The target is 30S ribosomal protein S30 from Chitinophagaceae, possibly a single domain of it: MNVERNYGGMKLDIQTTEVKTNDYLEQKIHNLIKKLQIFRPDISWMDIYLKSNDDAARPRTVVVRLGIPGGDFHATDTGERWKMILKNVEKRLIRQIEKKRTLLLKMAS

The starting design is a 77-residue minibinder: MDELFKAISRMEIDEAEKFFEAVSLEFAAKGDDGEKKVKKYAKEFEALMKEYEKTGSTDILYQVRYILASYIDDFFD

This is the structural model for those sequences.
């Protein structure tokens, strides 16, 4: 797991429940973390949780939580493939952070 | 990949534009699916570049860098 280079000044916690990780999944998680840090270099902590479900139609869940000055954000997705679930969670987090920034800018004007 | 992400995180807007053009050429060479990706990212990138010209906002620069990071992640996927 290539997590140590991602720490910088950020605290990272990754937990799995009944998930068999492999190099590909670890790389996708790593890339998600790096992209979020590029978007917001001031993220101070991030929690990532991956879980296998008993539902054959939607067998996998990812939760990502993160903290930035001014607020905490989280997103969850459940689906069939880790790659698409991670992409969906990433997009939801970006939208939440952008929405709050837009609101704050309007209030400061 | 880490080296590319690191480079992207340090780019100024001129560097970002040149990098976007370079990656777009490589993506288009992948065929029809690559060209579709180029069109999608170009729409987003051009919108952000126009907004940056209007505002000079550091927030927009970070969004440009994020779009490039997503672009390169898709390229190598």
């Amino acid at each position: 797991m290539n997590v140590e280079r991602n720490y910088g000044g950020m605290k990272l916690d990754i937990q799995t429940t009944e998930v068999k990780t492999n190099d590909y999944l670890e790389q996708k998680i790593h890339n998600l973390i790096k992209k979020l840090q590029i978007f917001r270099p001031d993220i101070s902590w991030m929690d990532i949780y991956l879980k296998s479900n008993d539902d054959a139609a939607r067998p996998r869940t990812v939760v990502v939580r993160l903290g930035i000055p001014g607020g905490d954000f989280h997103a969850t997705d459940t689906g069939e493939r880790w790659k698409m679930i991670l992409k969906n969670v990433e997009k939801r987090l970006i939208r939440q952070i952008e929405k709050k920034r837009t609101l704050l800018l309007k209030m400061a004007s | 990949m880490d080296e590319l992400f690191k480079a992207i995180s340090r780019m100024e807007i001129d560097e970002a534009e040149k990098f976007f053009e370079a990656v777009s050429l490589e993506f288009a060479a992948k065929g029809d699916d690559g060209e579709k990706k180029v069109k999608k990212y170009a729409k987003e990138f051009e919108a952000l570049m126009k907004e940056y010209e209007k505002t000079g906002s550091t927030d927009i620069l970070y969004q440009v860098r994020y779009i490039l990071a997503s672009y390169i992640d898709d390229f190598f996927d």

The target's site is mostly helical. It combines a hydrophobic patch (Ile38, Phe39, Ile94 and the loop residue Pro41) with basic side chains (Lys28, Lys34, Lys35, Lys83, Lys87, Arg101) and other polar ones (Tyr24, His30, Asn31, Glu90, Glu98). The binder faces it chiefly with helices 1 and 4.

None of these binders has been made or tested, so every structure and outcome is a prediction. Each round makes replacements in the current lead, the best binder so far, and is compared with it.

Problem 1. Two residues in the binder's helix 3 have no steady target contact. Is the binder improved by changing them, glutamate 46 to aspartate and glutamate 53 to arginine?

Solution. It appears so: predicted binding improves, and this becomes the current lead. Neither new residue holds a target contact, and binder Asp74 loses its salt bridge to the target's Lys87. The contacts do not explain the gain, and neither replacement can be credited alone.

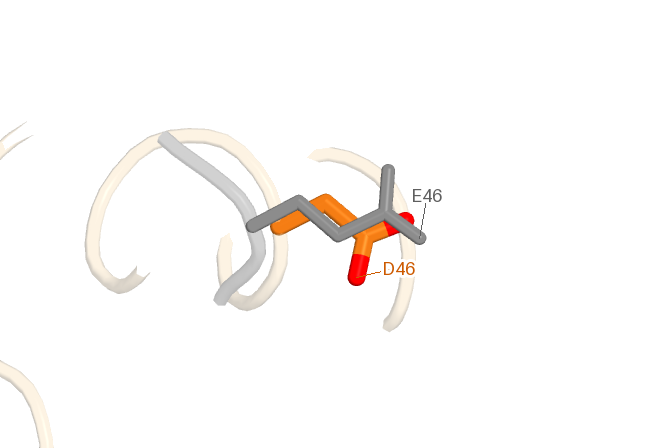
Glutamate 46 to aspartate, with the old side chain gray and the new one orange; target residues, blue in these close-ups, are too distant to appear. These views use one predicted model apiece and draw its polar contacts as dashes; the text follows the consensus of the predictions, so the two can differ.

Problem 2. Binder Ser57, in a loop, has no steady target contact, while Arg65 in helix 4 grazes the target's Ile38. With serine 57 to aspartate and arginine 65 to asparagine, does the variant bind less well than the current lead?

Solution. Yes, less well, as modelled. Asp57 gains a salt bridge to the target's Arg101, and Asn65 still grazes Ile38. An added ion pair evidently does not guarantee a gain, though the source of the loss is unclear.

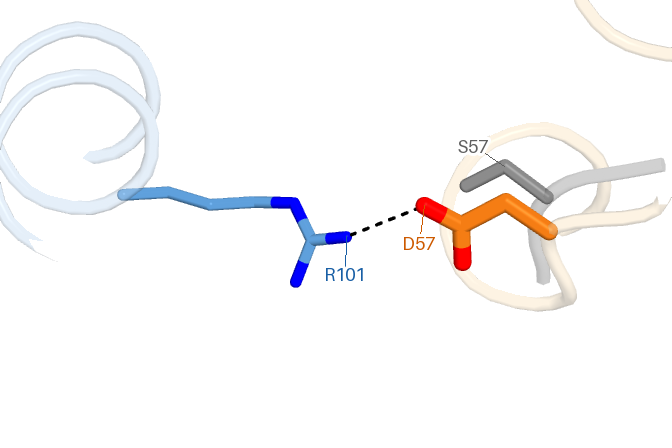
Serine 57 to aspartate, with the target's Arg101.

Problem 3. Binder Tyr62 in helix 4 rests against the target's Pro41. Asp77, the binder's last residue, hydrogen-bonds to the target's Tyr24 and forms salt bridges with Lys28 and Lys83. Do tyrosine 62 to arginine and aspartate 77 to alanine tighten binding?

Solution. No; predicted binding is much weaker. Arg62 still meets Pro41, but Ala77 only brushes the lysines, and binder Asp73 loses a salt bridge to Lys28. The missing carboxylate is a plausible cause, although Arg62 may contribute.

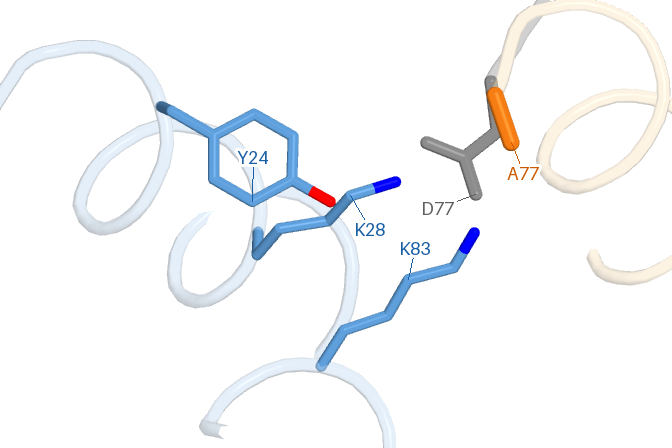
Aspartate 77 to alanine, with the target's Tyr24, Lys28 and Lys83.

Problem 4. Binder Asp59 in helix 4 lies against the target's Arg101 in a salt bridge, and Asp77 holds Tyr24, Lys28 and Lys83. Do aspartate 59 to glutamate and aspartate 77 to glutamine weaken or strengthen binding?

Solution. They are predicted to weaken it. Glu59 preserves the Arg101 contacts, whereas Gln77 keeps just a hydrogen bond to Lys83. Binder Asp73 also loses its Lys28 bridge and its packing against the target's Asn31. Suspicion falls on the neutral amide, though it is not isolated here.

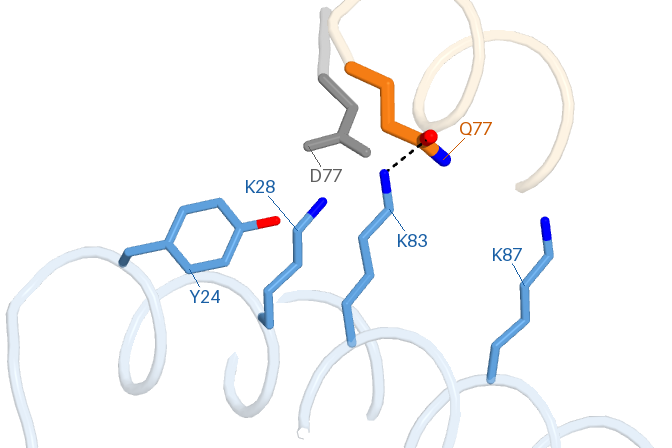
Aspartate 77 to glutamine, with the target's Tyr24, Lys28, Lys83 and Lys87.

Problem 5. Binder Ile60 in helix 4 makes no lasting target contact. What would you anticipate from isoleucine 60 to valine?

Solution. A large predicted decline. Val60 makes no lasting contact either, yet the interface rearranges. The binder's Phe5, Tyr62 and Asp73 lose their packing on the target's Ile38, Pro41 and Lys35, respectively. Binder Asp2 now meets Lys34, and Ser9 and Arg65 meet Phe39. Perhaps isoleucine's extra carbon supports the helix packing that positions the binding face.

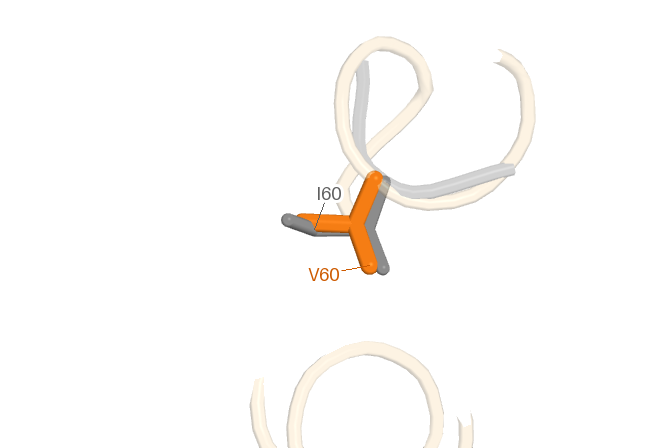
Isoleucine 60 to valine, with the old binder laid onto the new pose and no target residue near enough to draw.

Problem 6. Binder Asp59 pairs with the target's Arg101, and Asp77 with Lys28 and Lys83. Is the binder improved by aspartate 59 to tyrosine and aspartate 77 to tyrosine?

Solution. It appears not; computed binding worsens greatly. Tyr59 lies against Arg101 without a salt bridge. Tyr77 contacts the target's Tyr24, Gln27 and Lys28, with backbone hydrogen bonds to Tyr24 and Lys83, while binder Phe5 loses Lys35. Aromatic packing seems a poor substitute for charge pairing at these basic spots.

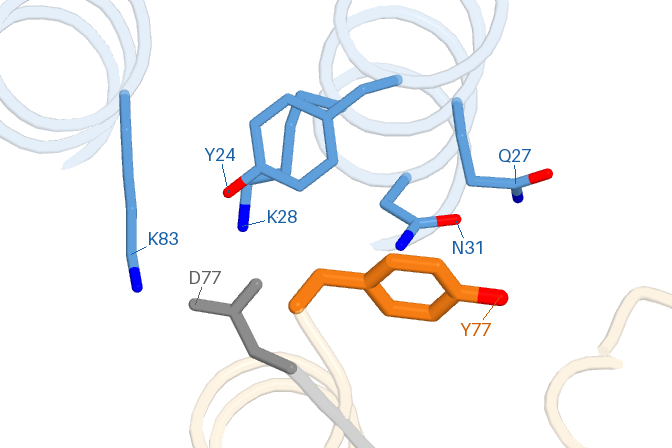
Aspartate 77 to tyrosine, with the target's Tyr24, Gln27, Lys28, Asn31 and Lys83.

Problem 7. In the binder's helix 4, Ala69 lightly touches the target's Lys35 and Ile38, and Asp74 just reaches Lys87. With alanine 69 to methionine and aspartate 74 to asparagine, does the variant bind less well?

Solution. Yes, far less well by prediction. The binder cannot be placed reliably, so its new contacts are unknown. Methionine may crowd the space that alanine fits, but the lost charge could matter too.

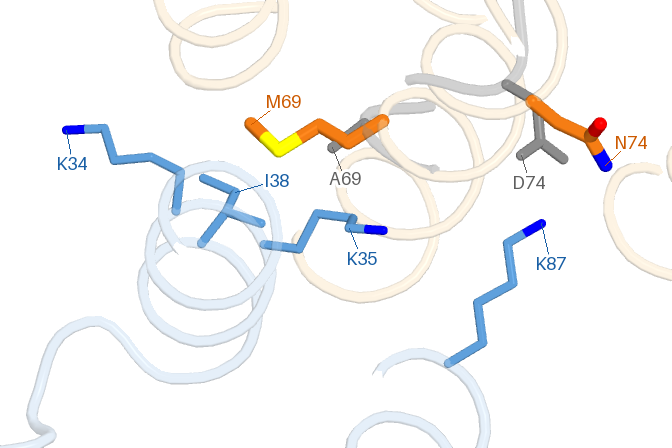
Alanine 69 to methionine and aspartate 74 to asparagine, with the target's Lys34, Lys35, Ile38 and Lys87.

Problem 8. Binder Phe5 in helix 1 sits against the target's Asn31, Lys34, Lys35 and Ile38. Does the phenylalanine 5 to leucine variant bind more tightly than the current lead?

Solution. No; modelled binding is far weaker. Leu5 retains only Ile38. A broad ring can cover both that residue and the hydrocarbon stems of the lysines, which the smaller leucine apparently cannot.

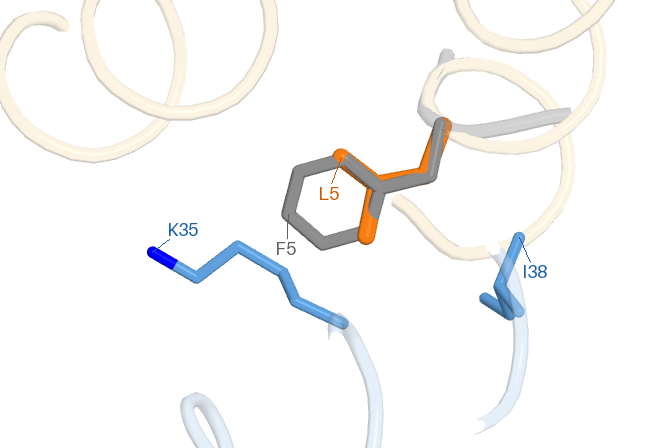
Phenylalanine 5 to leucine, with the old binder laid onto the new pose and the target's Lys35 and Ile38 drawn.

Problem 9. Met1, at the binder's tip, skims the target's Asn31. Does methionine 1 to leucine weaken or strengthen binding?

Solution. It weakens predicted binding. Leu1 skims Asn31 in the same way, so the contacts offer no explanation.

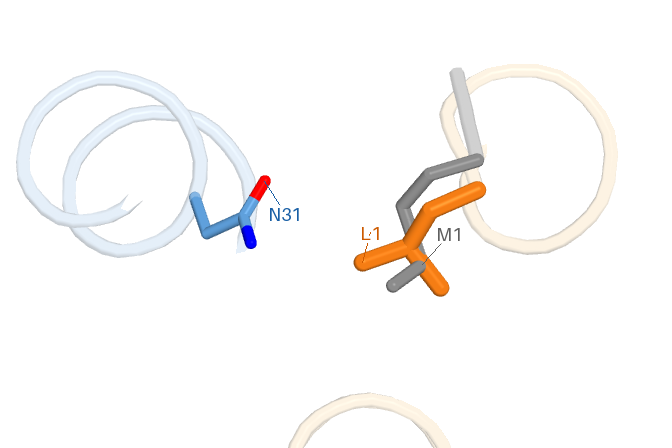
Methionine 1 to leucine, with the target's Asn31.

Problem 10. Binder Asp77 engages the target's Tyr24, Lys28 and Lys83. What would you expect from aspartate 77 to asparagine alone?

Solution. A predicted decline. Asn77 keeps only a backbone hydrogen bond with Lys83, and binder Asp73 lets go of the target's Lys28 and Asn31. Asparagine has nearly aspartate's shape, so this round points to the negative charge, which every earlier replacement here also removes.

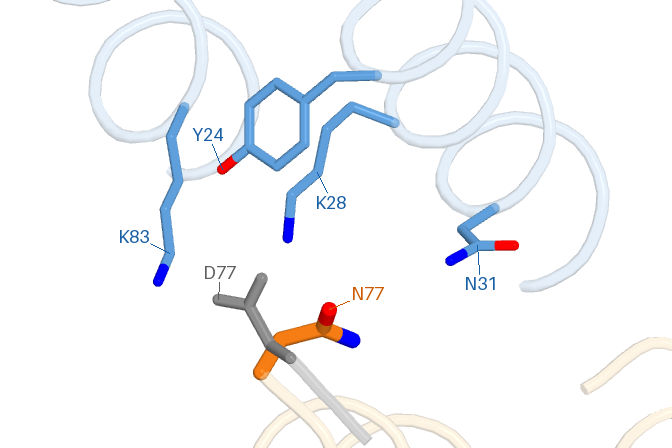
Aspartate 77 to asparagine, with the target's Tyr24, Lys28, Asn31 and Lys83.

Problem 11. Binder Asp73 in helix 4 forms salt bridges with the target's Lys28 and Lys35, hydrogen-bonds to Asn31, and packs against Asn31 and Lys35. Is the binder improved by aspartate 73 to asparagine?

Solution. It appears not; predicted binding worsens sharply. Asn73 is left with a hydrogen bond to Lys35, and binder Asp77 loses its bond to the target's Tyr24. The site seems to need a carboxylate between these lysines, and the two aspartates probably steady each other's contacts.

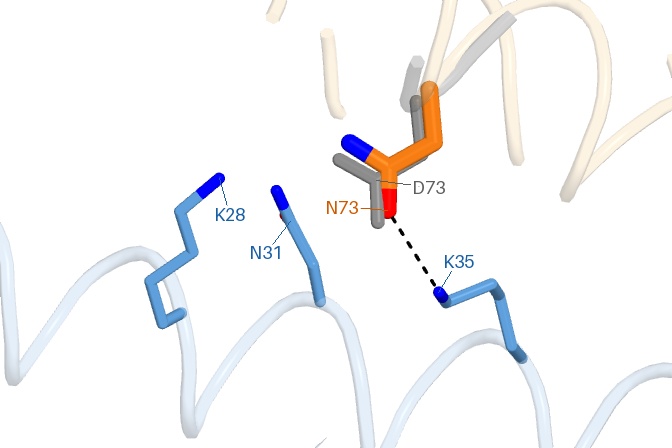
Aspartate 73 to asparagine, with the target's Lys28, Asn31 and Lys35.

Problem 12. Binder Ala69 grazes the target's Lys35 and Ile38, and Asp77 holds Tyr24, Lys28 and Lys83. With alanine 69 to threonine and aspartate 77 to asparagine, does the variant bind less well?

Solution. Yes, much less well, as computed. Thr69 presses on Lys35 and Ile38, binder Ser9 settles against Ile38, and the losses of round 10 recur. The decline exceeds that of Asn77 alone, suggesting that threonine adds a cost. As with methionine, there may be too little room.

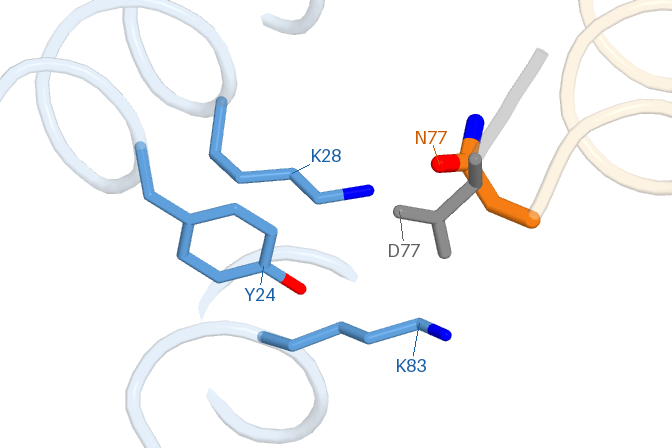
Aspartate 77 to asparagine, with the target's Tyr24, Lys28 and Lys83.

Problem 13. Binder Phe5 covers the target's Asn31, Lys34, Lys35 and Ile38. Tyr66 in helix 4 nestles among the target's Lys35, Phe39, Glu90 and Ile94, hydrogen-bonding to Glu90. Do phenylalanine 5 to isoleucine and tyrosine 66 to lysine tighten binding?

Solution. No; predicted binding is far weaker, and no trustworthy pose emerges. Removing both rings probably strips much of the interface's hydrophobic core, though their shares cannot be separated.

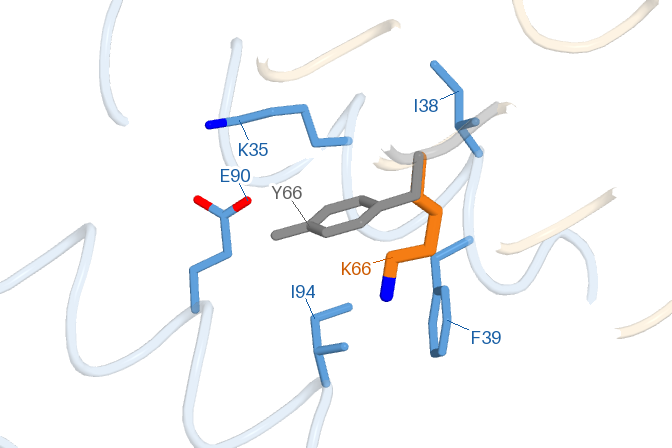
Tyrosine 66 to lysine, with the variant laid onto the earlier pose beside the target's Lys35, Ile38, Phe39, Glu90 and Ile94.

Problem 14. Binder Asp74 only just reaches the target's Lys87. Does aspartate 74 to lysine weaken or strengthen binding?

Solution. It weakens modelled binding. Lys74 finds no steady partner. Binder Asp73 loses its Lys28 bridge and Asn31 packing, and Asp77 its Tyr24 bond. A positive charge likely disturbs this acidic stretch where it faces the target's lysines.

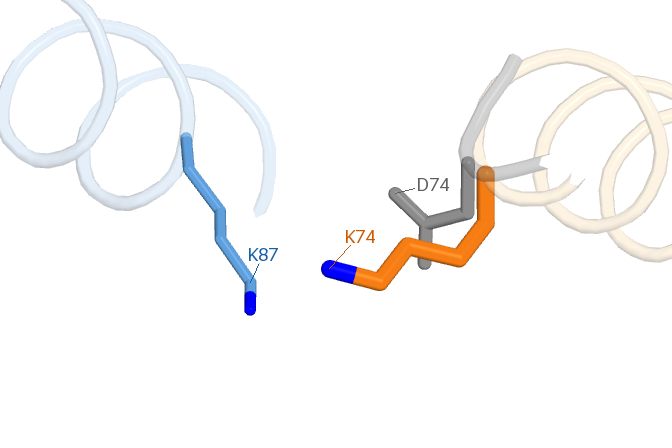
Aspartate 74 to lysine, with the target's Lys87.

Problem 15. In helix 1, binder Asp2 leans on and hydrogen-bonds to the target's His30, and Ser9 brushes Ile38. What would you anticipate from aspartate 2 to glutamate and serine 9 to alanine?

Solution. A steep predicted decline. Glu2 leaves His30 for a salt bridge with the target's Lys34. Binder Ala9 meets Phe39, Lys6 meets Ile38, and Ala69 meets Lys35 and Phe39. Meanwhile, binder Tyr62 loses Pro41 and Asp73 its packing on Lys35. The binder seems to slide into a poorer fit, and either replacement could be responsible.

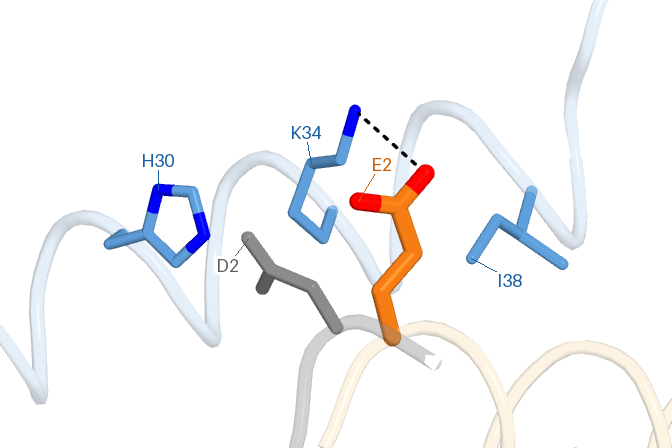
Aspartate 2 to glutamate, with the target's His30, Lys34 and Ile38.

Problem 16. Binder Asp2 bonds to the target's His30, and Asp74 grazes Lys87. Is the binder improved by aspartate 2 to asparagine and aspartate 74 to glutamate?

Solution. It appears not; computed binding worsens. Asn2 preserves the His30 contacts, while Glu74 has no steady partner. Such small contact changes leave the cause unsettled.

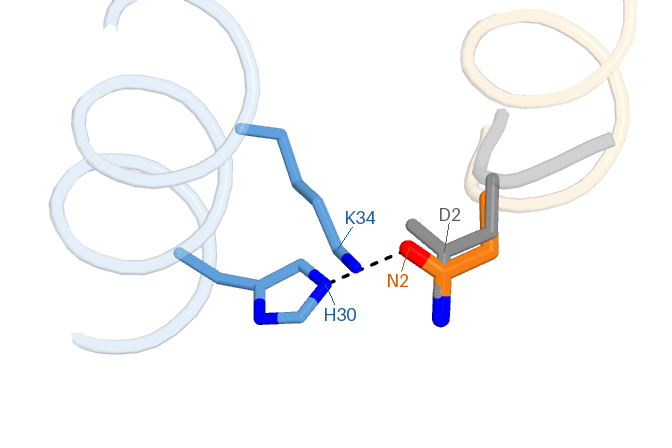
Aspartate 2 to asparagine, with the target's His30 and Lys34.

Problem 17. Binder Phe5 covers the target's surface from Asn31 to Ile38, and Tyr66 contacts Lys35, Phe39, Glu90 and Ile94. With phenylalanine 5 to leucine and tyrosine 66 to leucine, does the variant bind less well?

Solution. Yes, predicted binding is far poorer, with no dependable placement. Leu5 is already costly alone but still yields a pose, which hints that Tyr66 helps seat the binder. Leucine offers neither its ring nor its hydroxyl.

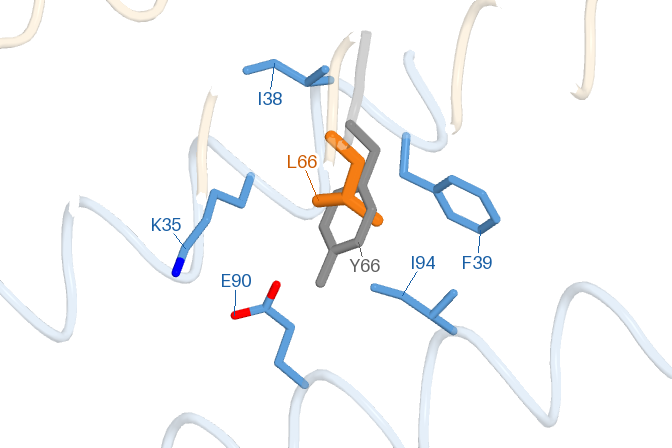
Tyrosine 66 to leucine, with the target's Lys35, Ile38, Phe39, Glu90 and Ile94.

Problem 18. Binder Asp74 lightly touches the target's Lys87. Does the aspartate 74 to arginine variant bind more tightly than the current lead?

Solution. No; modelled binding is weaker. Arg74 puts its positive charge near Lys87. Binder Asp77 gains packing on the target's Lys83, but Asp73 loses its Lys28 bridge and Asn31 packing. As with lysine, repulsion is a likely contributor.

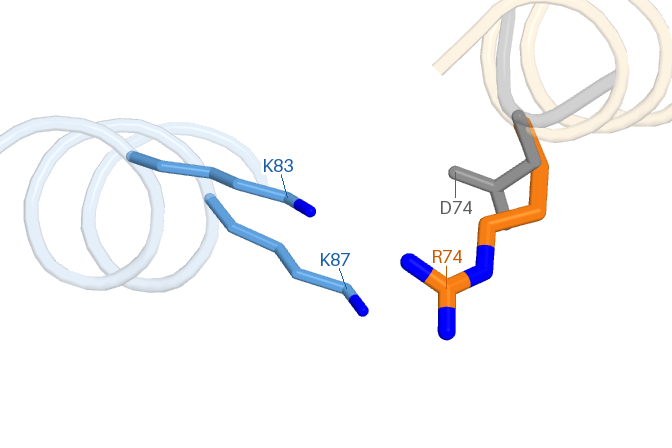
Aspartate 74 to arginine, with the target's Lys83 and Lys87.

Problem 19. Binder Gln63 in helix 4 lies against the target's Phe39. Does glutamine 63 to lysine weaken or strengthen binding?

Solution. It strengthens predicted binding, and this becomes the current lead. Lys63 keeps the Phe39 contact and reaches the target's Glu98, packing against it and forming a salt bridge. Lysine probably suits the spot because its hydrocarbon stem can lie on the ring while its charged tip finds the acid.

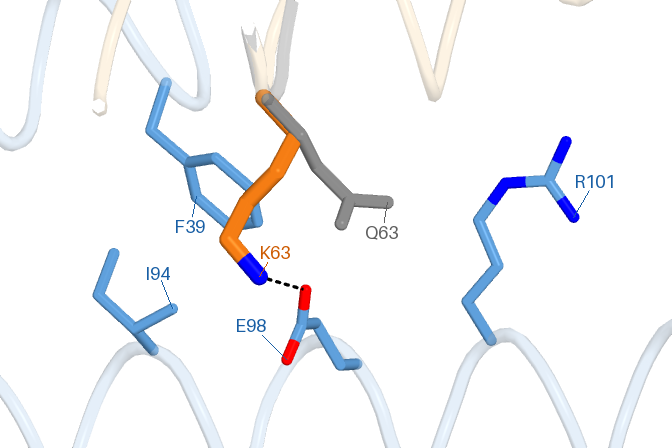
Glutamine 63 to lysine, with the target's Phe39, Ile94, Glu98 and Arg101.

The best design overall carries Asp46, Arg53 and Lys63: MDELFKAISRMEIDEAEKFFEAVSLEFAAKGDDGEKKVKKYAKEFDALMKEYRKTGSTDILYKVRYILASYIDDFFD

It is predicted to bind far better than the starting design. Its interface is modelled with confidence, and binder Asp74 again forms a salt bridge with the target's Lys87.

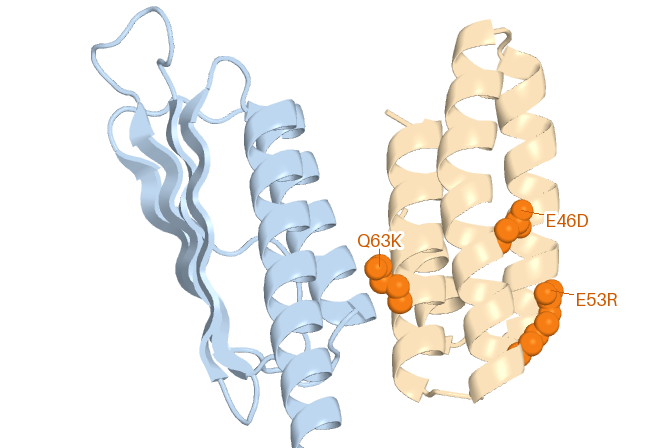
The final complex, with the target pale blue, the binder pale orange and side chains that differ from the start as orange spheres.

For this target, the predictions favor an aromatic center bordered by matched charges. Binder position 5 wants a broad ring over the target's Lys34, Lys35 and Ile38. Tyr66, against Phe39, Glu90 and Ile94, and Tyr62, against Pro41, look worth keeping, though neither is replaced alone. Positions 73 and 77 want aspartates for the target's Lys28, Lys35 and Lys83, and position 63 favors lysine for Glu98. With less direct evidence, the predictions also favor an acid at 59 for Arg101, aspartate at 2 for His30, and a small residue at 69.

They argue against neutralizing the binder's acidic end, placing a positive charge at 74 near the target's Lys87, or shrinking Phe5. Even conservative replacements at Met1 and Ile60, which make little or no target contact, carry a predicted cost.